Ribonuclease 3 and a nanobody binder: mutations and their predicted effects

The target is bacterial ribonuclease 3: MEEAFSQRLGLRWNNRGLLRQALVHSSYANEHPEVRPSNERLEFLGDAFLDFVVAEELFRRCPDLSEGDLTALRSAVVEGKALARIALSLGVHQALLLGKGEEATGGRERSSTLAGAFEALVGAVLLDQGYQQAREFVLRTLGPLLEQVVAQGVPKDPKSLLQERVQGEGKGLPEYRTREVEGEGHGHLFLAEVWVEGKLVGQGWGPRKSLAEREAARQALERLYPDRPEKGLQ
The starting nanobody, numbered sequentially along the chain: QVQLQESGGGLVQAGGSLRLSCAGSGRTSSIFKMAWFRQAPGKEREFVSSIVWRGGFTVYRDSVKGRFTIARDNAANAVYLQMNSLKPEDTAVYYCAAEGWTSDYYYWGQGTQVTVSS

All structures and outcomes here are computed, not measured: each effect on binding is inferred from how a structure prediction model rated the interface.

Trial 1 takes the starting design as the template and adds S29I + S103K. The pair is predicted to diminish binding, so the template stays unchanged. S29, in CDR1, only grazes the target's P144, and I29 does the same. S103, in CDR3, lightly touches the target's E79, K81, R85 and L211. K103 instead lies near the target's R218 and contacts Q234, while the whole pose shifts. Binder Q1 loses its contact with Q234, and binder D104 loses its salt bridge to R214. A likely factor is repulsion between K103 and R218, both positively charged, though the two mutations are not separated.

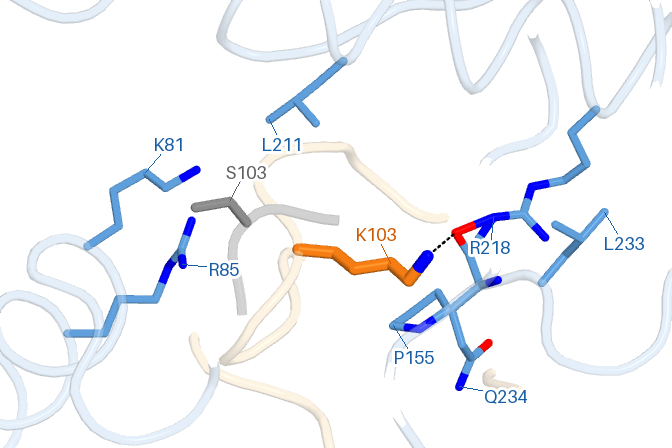
Close-up of S103K, with the old side chain in gray, the new one in orange and target residues including R85, R218 and Q234 in blue. Here and below, any dashes link polar atoms that lie close in one sampled model; a bond that most other predictions lack is treated as absent in the text.

Trial 2 tests G100L + T102V, both in CDR3. The variant ranks about level with the template, which is kept. G100 and L100 alike brush the target's R85 and Q148. T102 hydrogen-bonds to Q148 and, through its backbone, to R85. V102 packs against the target's L145, Q148 and V149, with a backbone hydrogen bond to Q148. Elsewhere, binder Y105 gains contacts with R214 and E215, but K33 loses its salt bridge to E184 and F47 leaves G183 and E184. These gains and losses may roughly cancel.

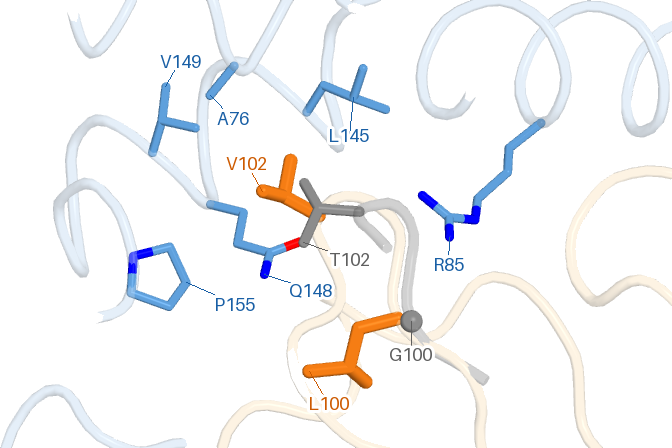
Close-up of G100L and T102V near the target's R85, L145, Q148 and V149.

Trial 3 changes three CDR3 residues at once: E99L + Y105E + Y106D. The modelled interface deteriorates sharply, and the template stands. In the template, E99 forms a salt bridge with the target's R85, Y105 hydrogen-bonds to Q152 and also packs against Q234, and Y106 hydrogen-bonds to R85 while resting on P207. The variant has no reliably predicted placement, so its new contacts cannot be read. Leucine carries no charge to pair with R85, which probably contributes, but the share of each mutation is unknown.

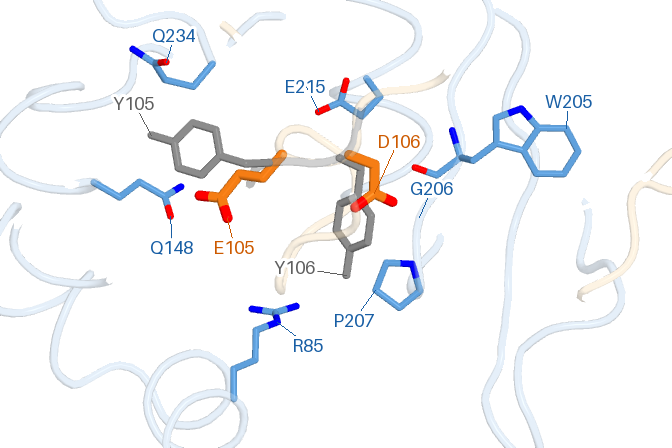
Close-up of Y105E and Y106D laid onto the earlier design's pose, near the target's R85, Q152-side neighbor Q148, P207 and Q234.

Trial 4 pairs F32L in CDR1 with R54V in CDR2. It is predicted to destabilize the complex severely, so neither mutation is carried forward. F32 packs against the target's R85 and L88, and R54 lies against P144. The model offers no trustworthy pose for the variant. Leucine is smaller than phenylalanine and has no aromatic ring, so it may cover R85 and L88 less well. That alone does not account for so large a drop, and the contacts leave the rest unexplained.

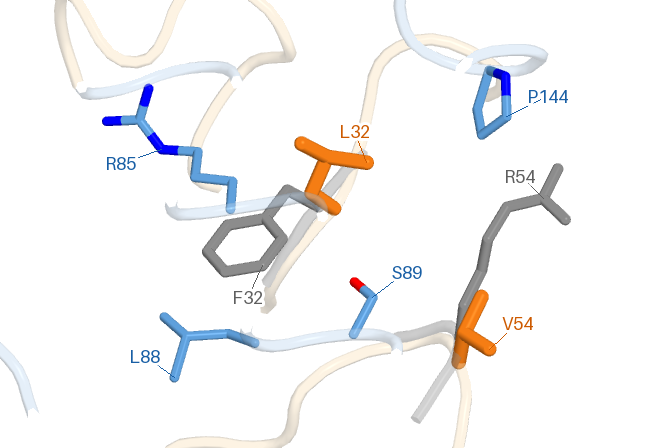
Close-up of F32L and R54V laid onto the earlier design's pose, near the target's R85, L88, S89 and P144.

Trial 5 combines F32Y with Y105F. The variant ranks lower, and the template is retained. Y32 still packs against the target's R85 but no longer reaches L88. Y105 had hydrogen-bonded to Q152 and packed against Q152 and Q234; F105 keeps Q234, adds R218 and loses Q152. Binder Q1 also loses Q234. Phenylalanine has no hydroxyl with which to replace the bond to Q152, a plausible part of the cost, although F32Y may matter too.

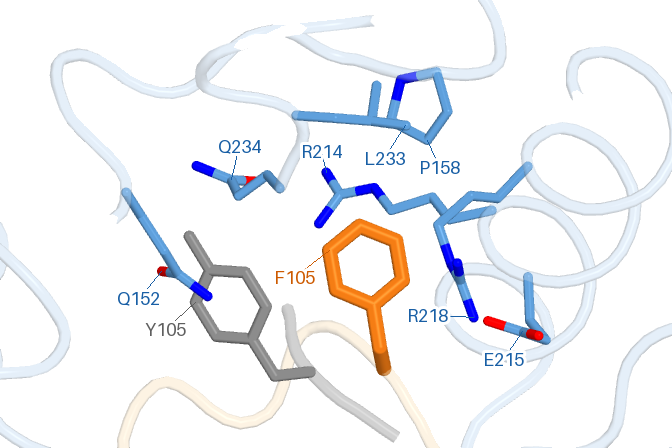
Close-up of Y105F near the target's Q152, R218 and Q234.

Trial 6 introduces V52A + D104S + Y106I. The modelled interaction gets much weaker, and the template does not change. V52, in CDR2, packs against the target's S89. In CDR3, D104 forms a salt bridge with R214, and Y106 bonds to R85 and covers P207. No dependable pose emerges for the variant, so the fate of these contacts is unclear. Serine has no charge with which to hold R214, which may explain some of the loss; the three mutations cannot be ranked against one another.

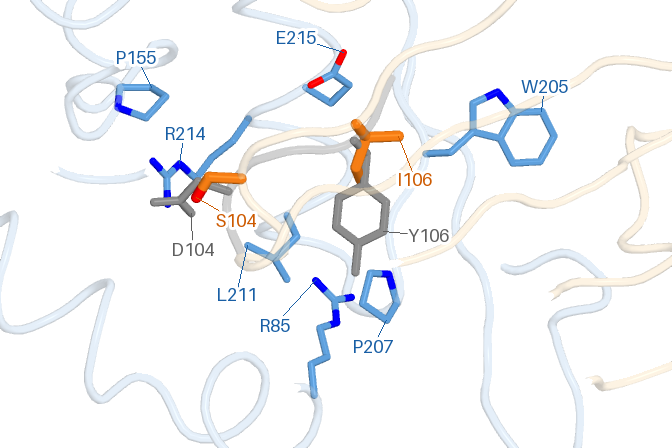
Close-up of D104S and Y106I near the target's R85, P207 and R214.

Trial 7 tries R27F + V52Y + E99Y. Binding is predicted to diminish greatly, and all three mutations are dropped. R27, in CDR1, packs against the target's A151; V52 packs against S89; E99 holds R85 through a salt bridge. Again the variant's placement is too uncertain to interpret. Tyrosine at 99 is neutral under ordinary conditions, so the charge pairing with R85 is probably lost. What the larger side chains at 27 and 52 do remains open.

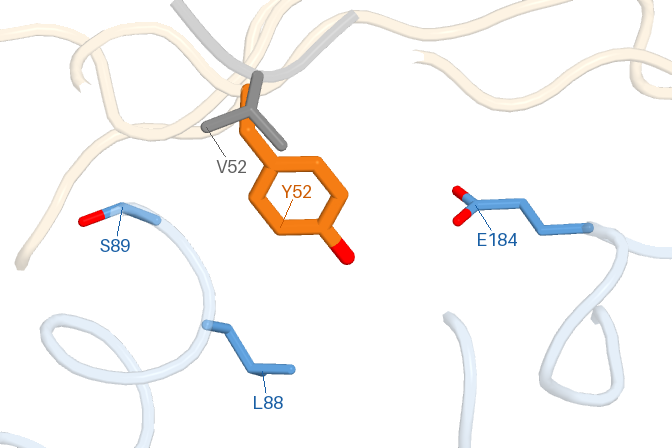
Close-up of V52Y near the target's L88, S89 and E184.

Trial 8 brings together F32Y + G100A + Y105R. This variant ranks far lower, leaving the starting design as the template. The residues replaced are F32, which packs against the target's R85 and L88; G100, which brushes R85 and Q148; and Y105, which bonds to Q152 and packs against Q234. The predicted pose is not firm enough to show what takes over. Arginine at 105 would put a positive charge in a region where the target has R214 and R218, so repulsion is a reasonable suspicion, not an established cause.

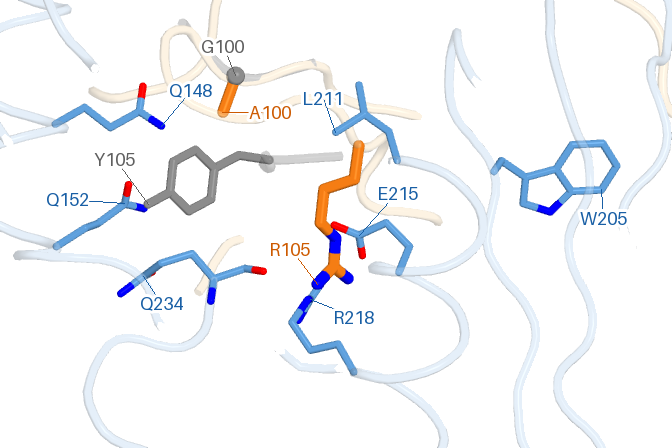
Close-up of G100A and Y105R laid onto the earlier design's pose, near the target's Q148, Q152, R218 and Q234.

Trial 9 makes A97F + S103W, both in CDR3. The modelled interface improves, and both mutations enter the template. A97 has no steady target contact, whereas F97 packs against P207. S103 has only its light touches, whereas W103 packs against the target's L73, A76, V149, G153, V154 and P155. Binder T102 also gains contact with A76, including a hydrogen bond to its backbone. The costs include K33's salt bridge to E184 and F47's contact with G183. A large aromatic side chain probably suits this mostly nonpolar patch, though F97 may also help.

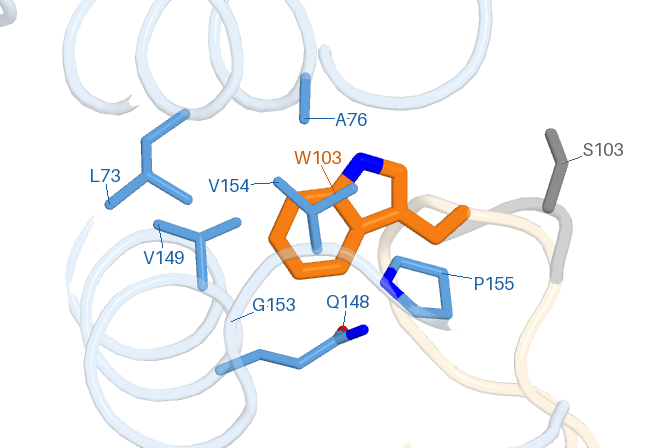
Close-up of S103W near the target's L73, A76, V149, G153, V154 and P155.

Trial 10 adds R54L + T102V to that template. The variant is predicted to boost binding, and both mutations are carried forward. R54 packs against the target's P144, while L54 merely skims S89 and P144. T102 had hydrogen-bonded to E79 and to the backbone of A76; V102 gives up those bonds and packs against A76, L145, Q148 and V149. Binder F97 loses P207, and W101 loses S89. Nonpolar valine probably fits beside L145 and V149, but its gain cannot be separated from that of R54L.

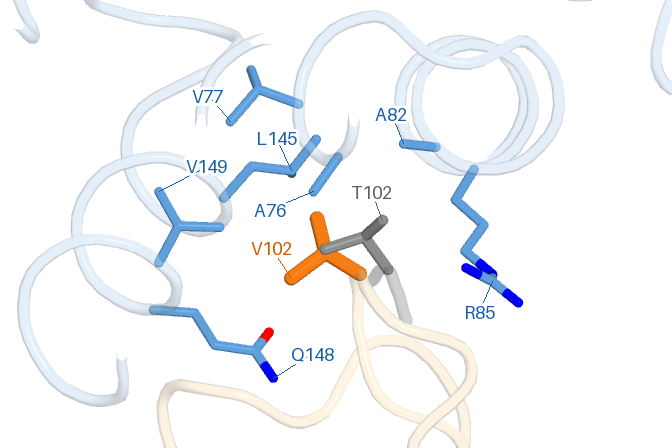
Close-up of T102V near the target's A76, L145, Q148 and V149.

Trial 11 tests F32Y + D104E. The change is predicted to destabilize the complex, so the template from trial 10 remains. Y32 keeps R85 but loses L88. In this template D104 forms salt bridges with the target's K81, R85 and R208, despite lying near the like-charged E79. E104 still sits near E79 but makes none of those salt bridges, packing instead against P155 and R214. Binder F57 also loses R8 and G91. Glutamate has the same charge as aspartate but a longer side chain, so length may matter here.

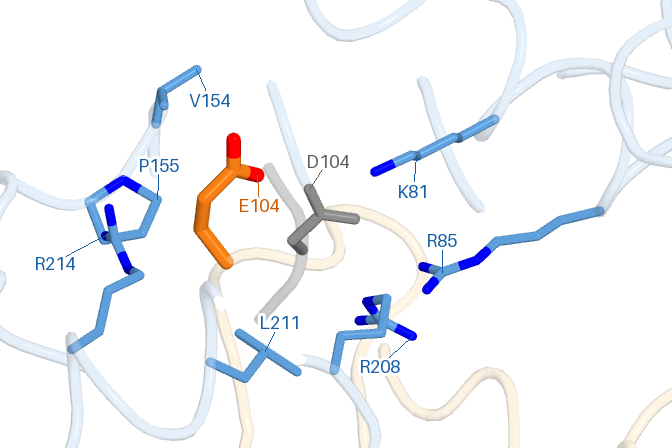
Close-up of D104E near the target's K81, R85, P155, R208 and R214.

Trial 12 combines S50R + F57W in CDR2 with Y105Q in CDR3. The modelled interaction gets stronger, and all three mutations join the template. S50 has no steady contact in this template; R50 forms salt bridges with the target's E109 and E184. W57 keeps F57's contacts with R8, G91, H93 and Q94, adds S89, and hydrogen-bonds to the backbone of L88 and S89. Q105 gives up packing against P155 and Q234 but hydrogen-bonds to Q152. Binder K33 regains its salt bridge to E184. Opposite charges at R50 offer a likely reason, though no single mutation is isolated.

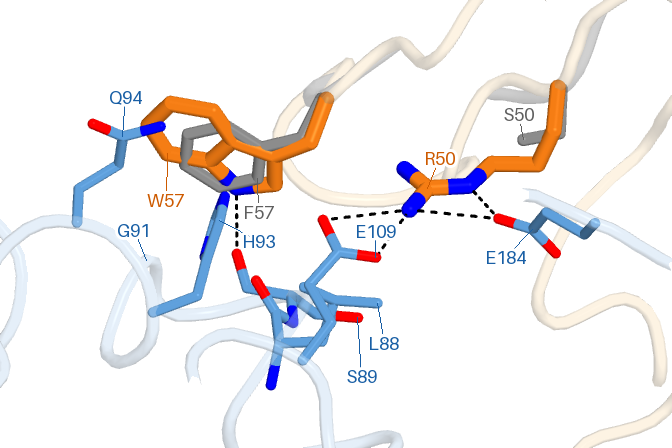
Close-up of S50R and F57W near the target's S89, G91, H93, Q94, E109 and E184.

Trial 13 applies G100N + W103L to the new template. The modelled interface deteriorates markedly, and neither mutation is kept. N100 actually gains a hydrogen bond to the target's Q148 and a backbone one to R85. W103, however, had packed against L73, A76, V149, Q152, G153, V154 and P155 and bonded to the backbone of G153; L103 only grazes R214. Binder K33 also loses E184. The smaller, non-aromatic leucine probably cannot fill tryptophan's place, although G100N may contribute.

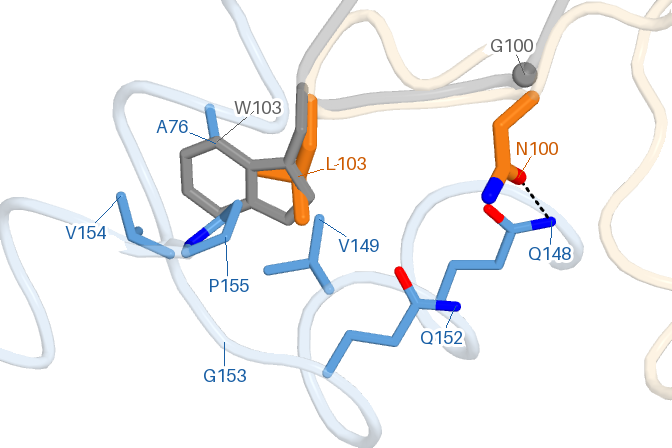
Close-up of G100N and W103L near the target's A76, Q148, V149, G153, V154 and P155.

Trial 14 tries S29T + K33R + V102T. The variant ranks far lower, and the template holds. S29 had bonded to the target's Q148 through both side chain and backbone; T29 just touches P144. K33 had a salt bridge with E184, but R33, equally positive, ends up near the target's R208. T102 bonds to Q148 and, by its backbone, to R85, but loses V102's packing against L145 and V149. The pose shifts as well. Swapping a nonpolar side chain for a polar one beside L145 and V149 may hurt, but three changes are entangled.

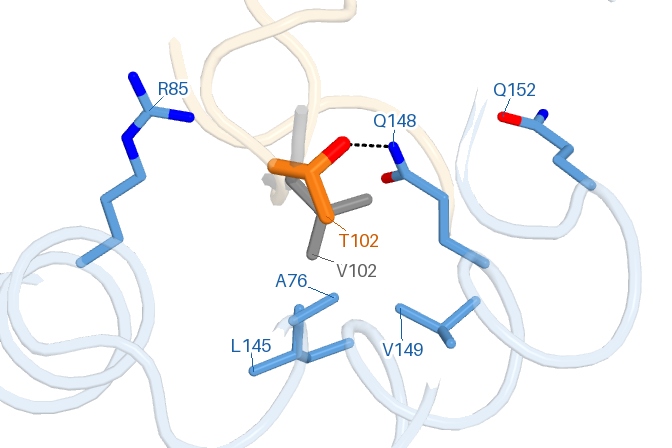
Close-up of V102T near the target's R85, L145, Q148 and V149.

Trial 15 tests R50S + E99Q. Binding is predicted to diminish, and the template is unchanged. S50 has no steady contact, so the salt bridges to the target's E109 and E184 vanish. Q99 only brushes R85, where E99 had a salt bridge. Binder K33 loses E184 too, while F32 gains L88 and R27 gains A151. Both replacements are uncharged, so lost charge pairing is the likeliest explanation, shared in unknown proportion between the two sites.

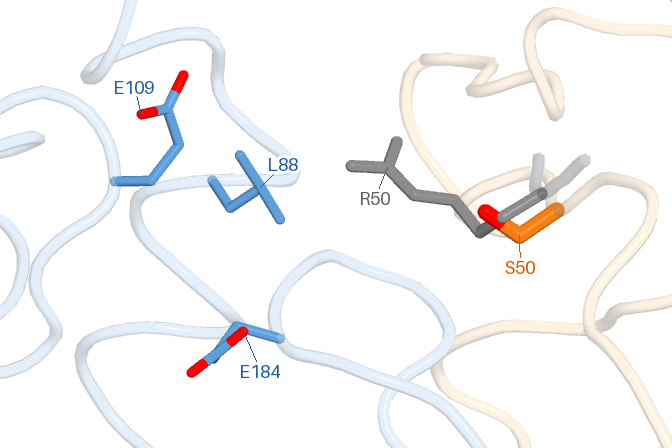
Close-up of R50S near the target's L88, E109 and E184.

The best design overall is the one from trial 12, carrying S50R, R54L, F57W, A97F, T102V, S103W and Y105Q, and it is predicted to bind far better than the starting design: QVQLQESGGGLVQAGGSLRLSCAGSGRTSSIFKMAWFRQAPGKEREFVSRIVWLGGWTVYRDSVKGRFTIARDNAANAVYLQMNSLKPEDTAVYYCFAEGWVWDQYYWGQGTQVTVSS

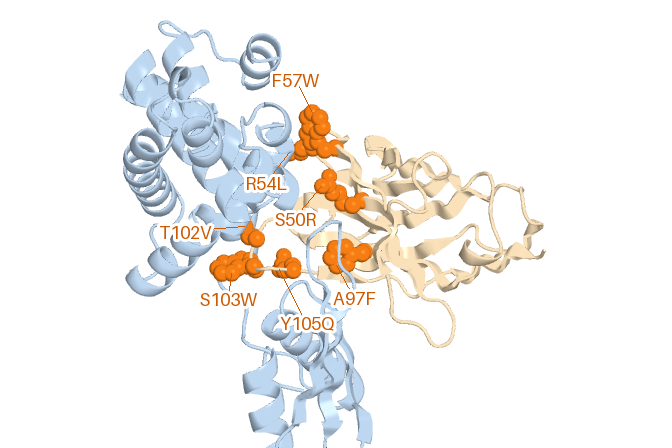
The whole final complex, with the target in pale blue, the binder in pale orange and the side chains that differ from the start as orange spheres.

What does this target want from a binder? No mutation was tried alone, so these lessons are leanings. The predictions favor a large aromatic at binder position 103, against the target's L73, A76, V149, V154 and P155; lysine and leucine there both came with losses. Beside it, valine at 102 suits L145 and V149, though its benefit appeared only in the later template. Tryptophan at 57 fits the surface around R8, S89, G91, H93 and Q94.

Charge matters around these patches. The predictions favor arginine at 50 and lysine at 33, facing the target's acidic E184, with E109 also in reach of R50. They favor glutamate at 99, opposite R85, since leucine, tyrosine and glutamine all appeared in weaker variants. Aspartate at 104 looks better than serine or the longer glutamate. At 105, glutamine is accepted and bonds to Q152, while glutamate, arginine and phenylalanine accompanied losses.

Phenylalanine at 32 and tyrosine at 106 are best left alone, as every variant changing them ranked lower. Position 54 is less clear: valine came with a large loss and leucine with a gain, each alongside another mutation. What to avoid, on these predictions, is a positive charge near R214 and R218, a neutral side chain opposite R85, and a small or polar one where the nonpolar patch calls for bulk.